# Fitting a minibinder to the ATP synthase epsilon chain

The binder covers a largely hydrophobic patch of strands and bordering loops on its target, the ATP synthase epsilon chain from Planctomycetota. Two helices of the 70-residue minibinder lie across this surface, and one of its strands pairs with a target strand.

Target sequence: MAGKSFQFTLTTPQGKLLNIAASQVILPAHDGQLGVLPGRAPMVVKLGIGPLRVDVADSSKGEGGSRQYLVEEGFAHMVGDKLTILTSGATAAETLTEGEAQSELTKAEQNAAAATTDQNERTRRQKRVERARVAVRMARSGKGI

Starting binder: SEREEAKEQALKVIDEFVEDFSEEAREEYKEEFEELKELVKEMFKKAAKGGKLTYFVGKDYFIFKYEPPN

Predicted starting complex, target first:
């Protein structure tokens, strides 16, 4: 456990949401979740839509614990002891409610079912559905807190 | 080469993502975007000299991991 953190930043178009020391980050890649620990070899990953978990390194004084976000398209890169995530959107998991997430999922599914000939619009609608499904799952997981 | 094509595809995907940001945000995070692109280029450059580059590249996904030589 010695050596035991890396700098983590989470950046969105609206600003930098996190700039902290982390002991572990679990991020969504295209084929599942990917764990990042201190000392990991250099990497660059395109993110999938999904849950991001950040374990804060300095939790001994009650400031740590885990943070979770729903992240959207973006990239992660790791070099040395610094992990950077750049994403088009990140939503703190504690702000997700099952009712609101389920309502958004219903709307997204109905919107995606409507006919369109625009391939870009079809893609956007499917991404909205995917995000809404992740949000429902994350909101349900938070009930055990 | 196939490796060069994978690099160029990754850089293209990154540039397309950058376009999702406003001009103000692109300027605010210009160094972070350049750092991302430079890391990709550096990983491929180092792999030509030794070590192991593992990569998977598709239309809308990629992952690159570089392991230095022993």
């Amino acid at each position: 456990m010695a050596g035991k953190s890396f700098q983590f930043t989470l950046t969105t178009p609206q600003g930098k949401l996190l700039n902290i020391a982390a002991s572990q980050v679990i991020l969504p890649a295209h084929d599942g979740q990917l764990g990042v620990l201190p000392g990991r070899a250099p990497m660059v990953v395109k993110l999938g839509i999904g849950p991001l978990r950040v374990d804060v390194a300095d939790s001994s004084k009650g400031e740590g614990g885990s943070r979770q976000y729903l992240v959207e398209e973006g990239f992660a890169h790791m070099v040395g002891d610094k992990l950077t995530i750049l994403t088009s959107g990140a939503t703190a998991a504690e702000t997700l409610t099952e009712g609101e997430a389920q309502s958004e999922l219903t709307k997204a599914e109905q919107n995606a079912a409507a006919a369109t000939t625009d391939q870009n619009e079809r893609t956007r609608r499917q991404k909205r559905v995917e995000r809404a499904r992740v949000a429902v799952r994350m909101a349900r997981s938070g009930k055990g807190i | 080469s196939e490796r060069e094509e994978a690099k160029e595809q990754a850089l293209k995907v990154i540039d397309e993502f950058v376009e999702d940001f406003s001009e103000e945000a692109r300027e605010e995070y210009k160094e972070e975007f350049e750092e991302l692109k430079e890391l990709v280029k550096e990983m491929f450059k180092k792999a030509a000299k030794g070590g192991k580059l593992t990569y998977f590249v598709g239309k809308d996904y990629f992952i690159f991991k570089y392991e230095p030589p022993n």

All structures and outcomes here are computed predictions, and no binding has been measured.

## Step 1: L39K

Binder L39, in helix 2, rests against target V44, H77 and V79. With lysine there, does the binder hold on as well as before?

Prediction: Yes, about as well. Lysine only grazes target H77 and V79, suggesting that leucine's packing is dispensable. The starting design stays.

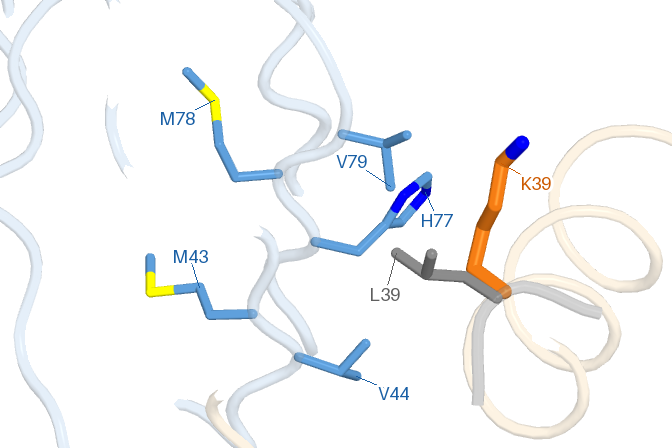
L39K near target V44, H77 and V79, with the old side chain gray, the new one orange and target residues blue. Dashes in these pictures mark polar contacts in a single prediction; only those that persist from model to model count as bonds in the text.

## Step 2: Y66L

Binder Y66, in strand 2, shares a backbone hydrogen bond with target P42. Does leucine raise, lower or preserve binding?

Prediction: It preserves binding. Leucine keeps the bond and leans on target P42, while other contacts come and go. The change is not kept.

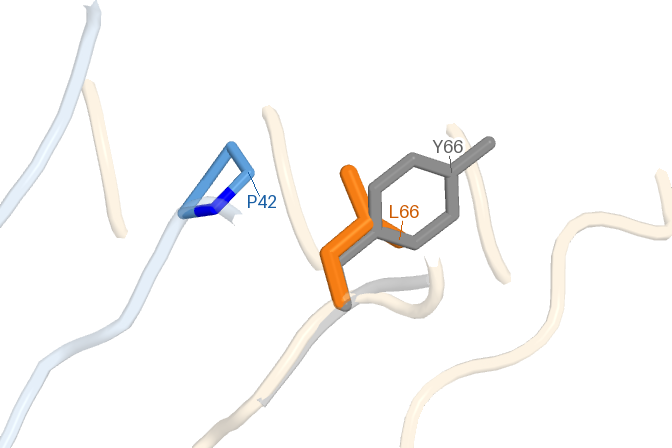
Y66L beside target P42.

## Step 3: F62K

Binder F62, in strand 2, touches target V44, V45, K46 and F75 and pairs its backbone with K46. Is lysine likely to reinforce the interaction?

Prediction: No, it is likely left as is. Lysine merely brushes target K46, and backbone bonds to target K46 and P42 disappear. The contacts do not explain this tolerance. Phenylalanine stays.

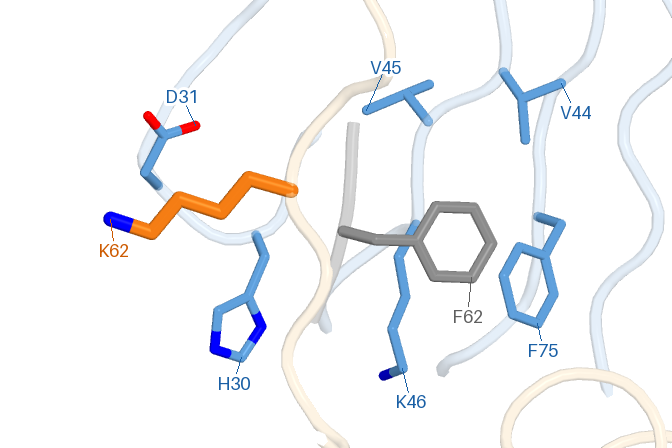
F62K among target V44, V45, K46 and F75.

## Step 4: D60E

Binder D60, in a loop, hydrogen-bonds through its backbone to target K46. How does binding fare with glutamate?

Prediction: Binding is essentially unchanged. The bond is lost and the longer acid sits near negatively charged target E73, apparently at little cost. Aspartate stays.

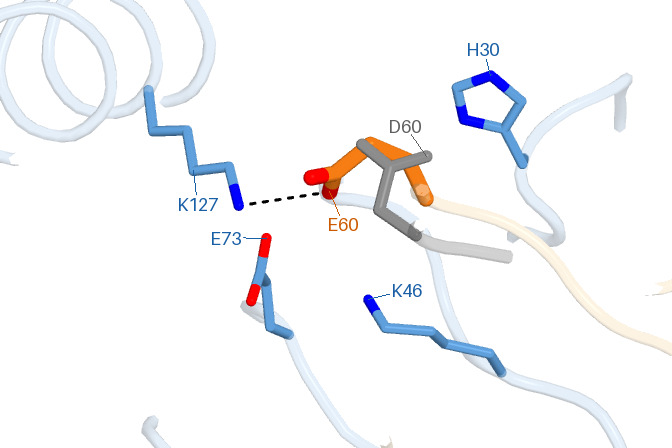
D60E near target K46 and E73.

## Step 5: K65R

Binder K65, in strand 2, lies near the similarly charged target R40. Does arginine strengthen or weaken the complex?

Prediction: It does neither. Arginine reaches target M43 but remains positive, so any repulsion probably persists. Lysine stays.

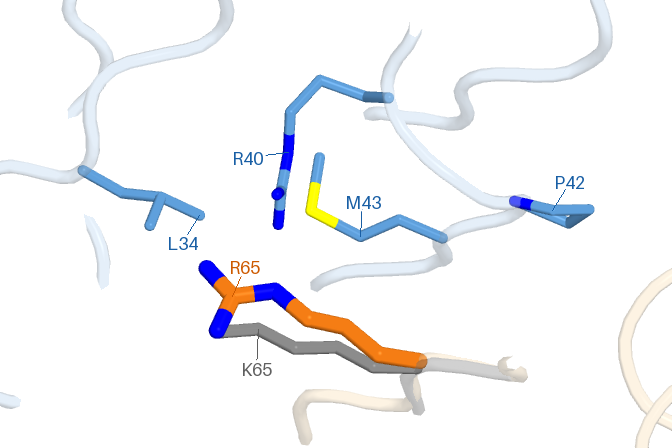
K65R beside target R40 and M43.

## Step 6: D20P

Binder D20, in helix 1, sits near another acid, target E73. With proline there, is the binder's hold as good?

Prediction: Yes, much the same. Proline has no lasting target contact, and the repulsion it removes seems minor. The start remains the best design so far.

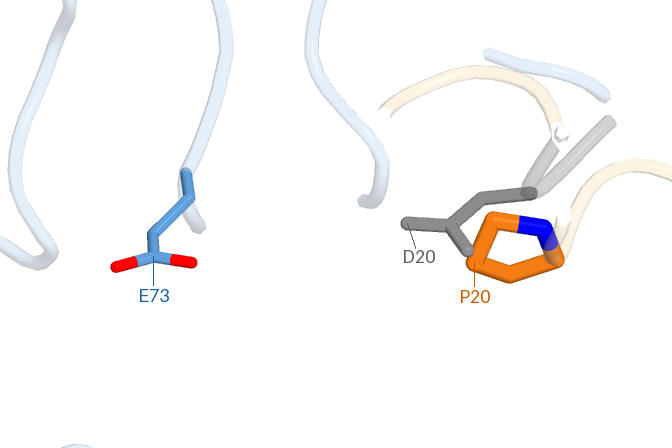
D20P with target E73.

## Step 7: F64V

Binder F64, in strand 2, pairs its backbone with target V44. Does valine raise, lower or preserve binding?

Prediction: It raises binding. The backbone bond persists, and binder L36 now meets target V44. Valine branches at its beta carbon, which favors strand geometry and may steady the pairing. F64V is carried forward.

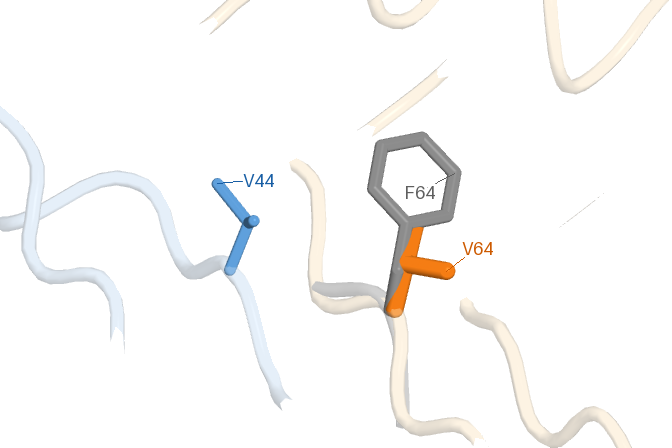
F64V opposite target V44.

## Step 8: V64I

Binder V64 holds that same backbone bond to target V44. Is isoleucine likely to reinforce the interaction?

Prediction: Yes, it is likely reinforced. The bond remains and binder L36 loses touch with target V44, so contacts alone offer no explanation. Isoleucine keeps the beta branch, and its extra carbon may fill space better. V64I is carried forward.

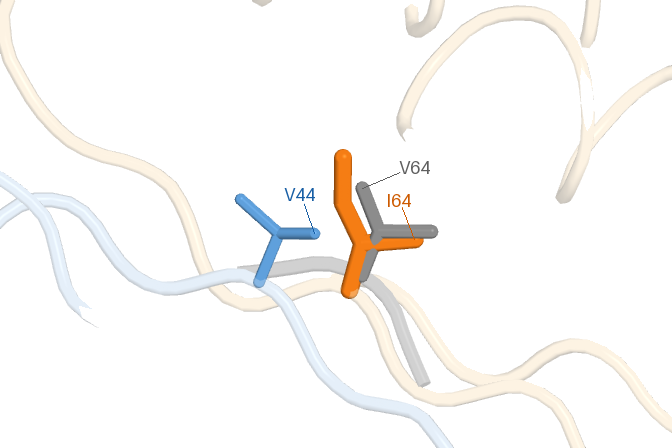
V64I opposite target V44.

## Step 9: Y66L

Binder Y66 still bonds to the backbone of target P42. With binder I64 in place, how does leucine affect binding?

Prediction: Binding is about unchanged. Leucine again keeps the bond and touches target P42, suggesting that either side chain suits this position. Tyrosine stays.

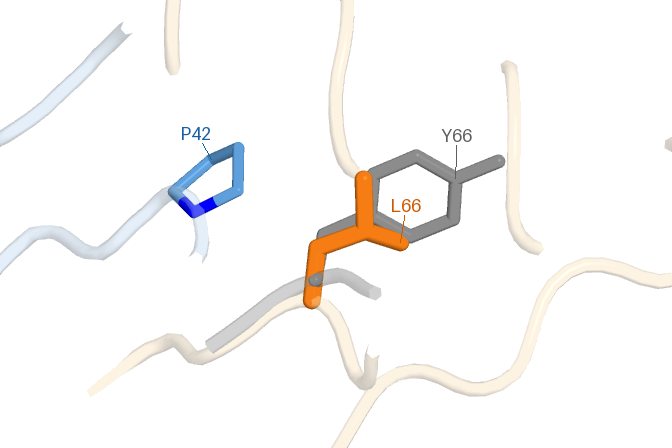
Y66L next to target P42.

## Step 10: L39A

Binder L39 contacts target V44, H77 and V79. Does shortening it to alanine strengthen or weaken the complex?

Prediction: It does neither. Alanine only skims target V44 and H77. As with lysine, close packing here appears optional. Leucine stays.

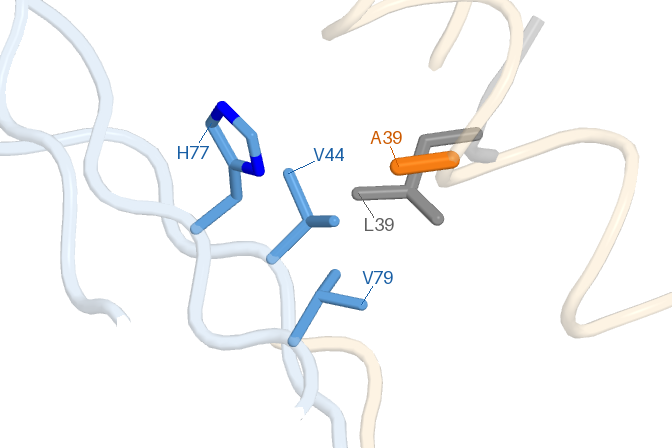
L39A facing target V44, H77 and V79.

## Step 11: Y29M

Binder Y29, in helix 2, lies against target T11, T12 and P13 and hydrogen-bonds to the backbone of T12. With methionine, does the binder hold on as well?

Prediction: Yes, and far better. Methionine gives up the hydrogen bond but keeps all three neighbors and adds target L86, while binder F33 gains target F75. A flexible, nonpolar chain may let the helix settle more snugly than the rigid ring does. Y29M joins the best design so far.

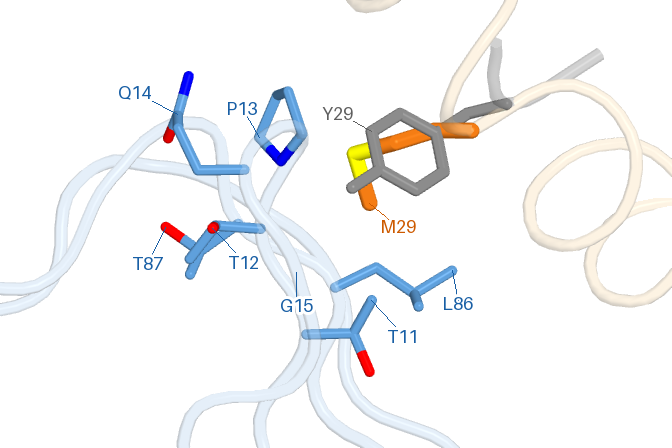
Y29M among target T11, T12, P13 and L86.

## Step 12: F62D

The ring of binder F62 nestles against target V44, V45, K46 and F75. Does aspartate raise, lower or preserve binding?

Prediction: It lowers binding sharply. The backbone bond to target K46 survives, but the ring's packing vanishes, and binder V13 and F33 lose target F75. Lysine is tolerated in step 3, so losing the ring may not be the whole cause. A short acid probably suits this nonpolar strand site less than lysine's long chain, although the two are tested in different designs. Phenylalanine stays.

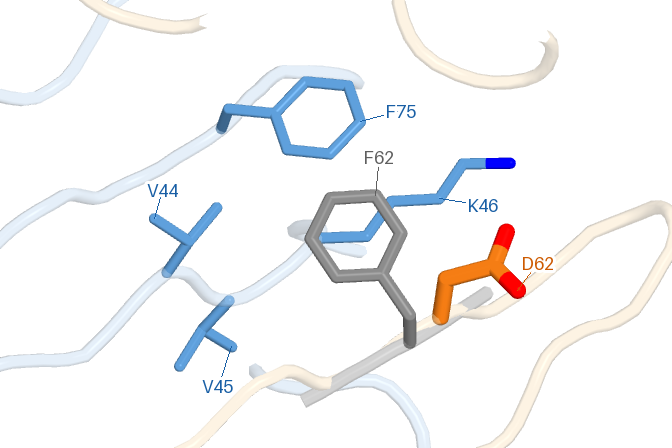
F62D among target V44, V45, K46 and F75.

## Step 13: K65M

Binder K65 now touches target M43 and remains near target R40. Is methionine likely to reinforce the interaction?

Prediction: No, it likely stays the same. Methionine keeps the contact with target M43 and removes the charge, which suggests that repulsion matters little here. Lysine stays.

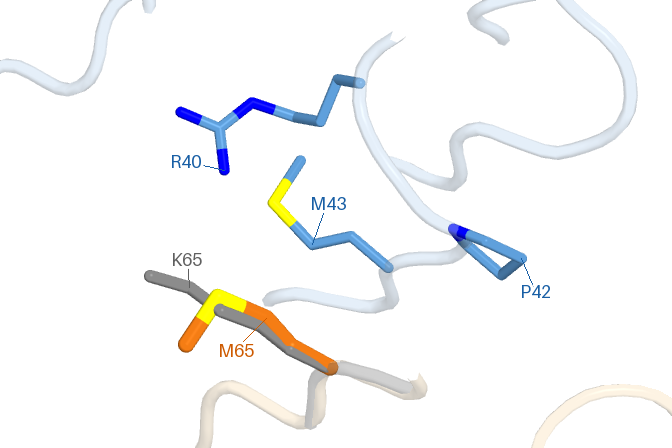
K65M beside target R40, P42 and M43.

## Step 14: V40L

Binder V40, in helix 2, sits against target V44. What is the binding outcome with leucine?

Prediction: Binding is essentially unchanged. Although larger, leucine makes only glancing contact with target V44, so the fit here seems forgiving. Valine stays.

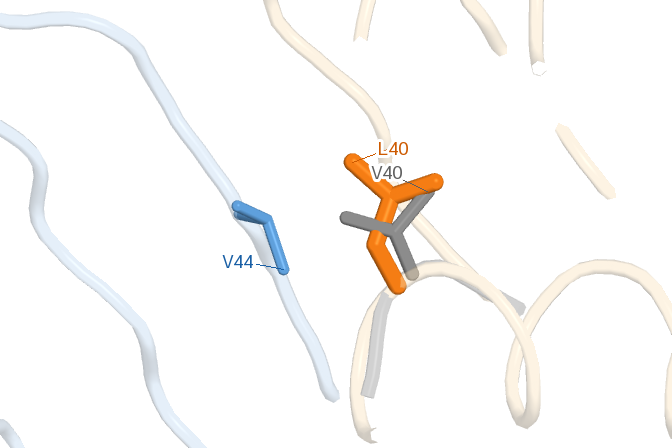
V40L near target V44.

## Step 15: E32P

Binder E32, in helix 2, leans on target L86. Does proline strengthen or weaken the complex?

Prediction: It does neither. Proline also touches target L86. It often disrupts helices, and the contacts do not show why it is tolerated here. Glutamate stays.

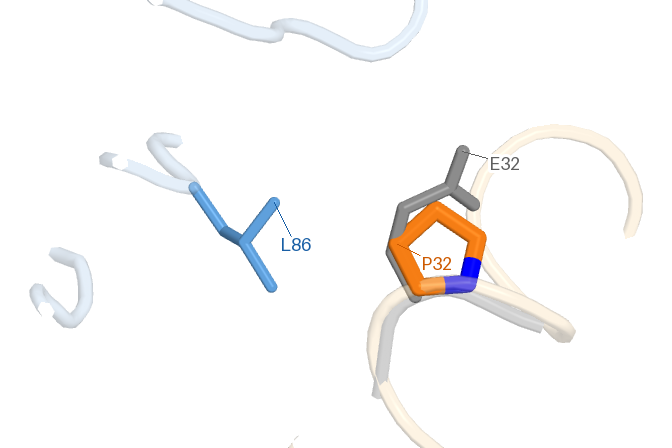
E32P beside target L86.

## Step 16: E32A

Binder E32 rests on target L86. With alanine there, does the binder hold on as well as before?

Prediction: Yes, about as well. Alanine, like proline, keeps that contact, suggesting that neither glutamate's length nor its charge is needed. The change is not kept.

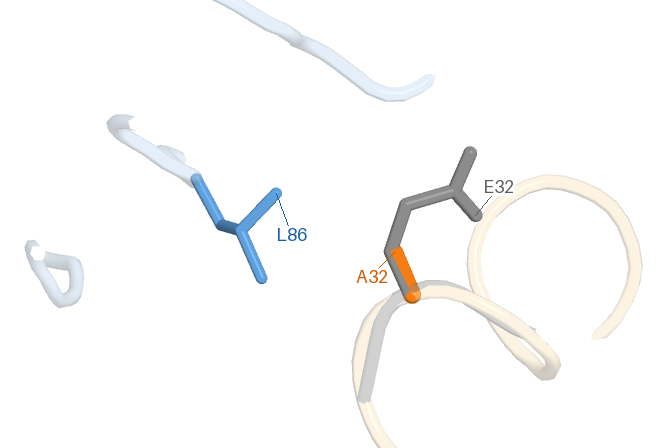
E32A beside target L86.

## What does this target want from a binder?

The best design overall carries Y29M+F64I and is predicted to bind far better than the start, with a confidently modelled interface.

Final binder: SEREEAKEQALKVIDEFVEDFSEEAREEMKEEFEELKELVKEMFKKAAKGGKLTYFVGKDYFIIKYEPPN

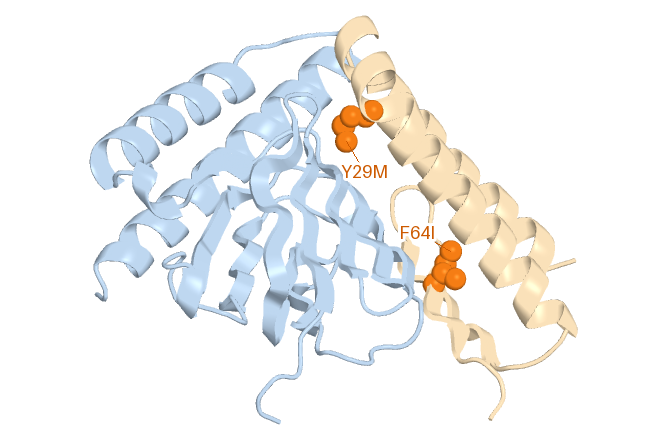
The final complex, with the target pale blue, the binder pale orange and the side chains changed by Y29M+F64I as orange spheres.

The predictions favor a paired strand next to nonpolar helix faces. Binder F62, I64 and Y66 make backbone hydrogen bonds to target K46, V44 and P42, respectively. Binder V13, I14, F17, F33, L36 and F62 surround target F75, while binder M29 spans target T11, T12, P13 and L86. Of the group around target F75, only binder position 62 is varied, so the others' importance is inferred from structure.

On the binder, the predictions prefer flexible, nonpolar methionine to tyrosine at 29, and a beta-branched hydrophobic residue at 64, with isoleucine ahead of valine and valine ahead of phenylalanine. They favor keeping phenylalanine at 62 and avoiding aspartate there, although lysine is tolerated in the starting design. The changes tried at 20, 32, 39, 40, 60, 65 and 66 leave predicted binding about the same, including those that remove a like charge near target E73 or R40.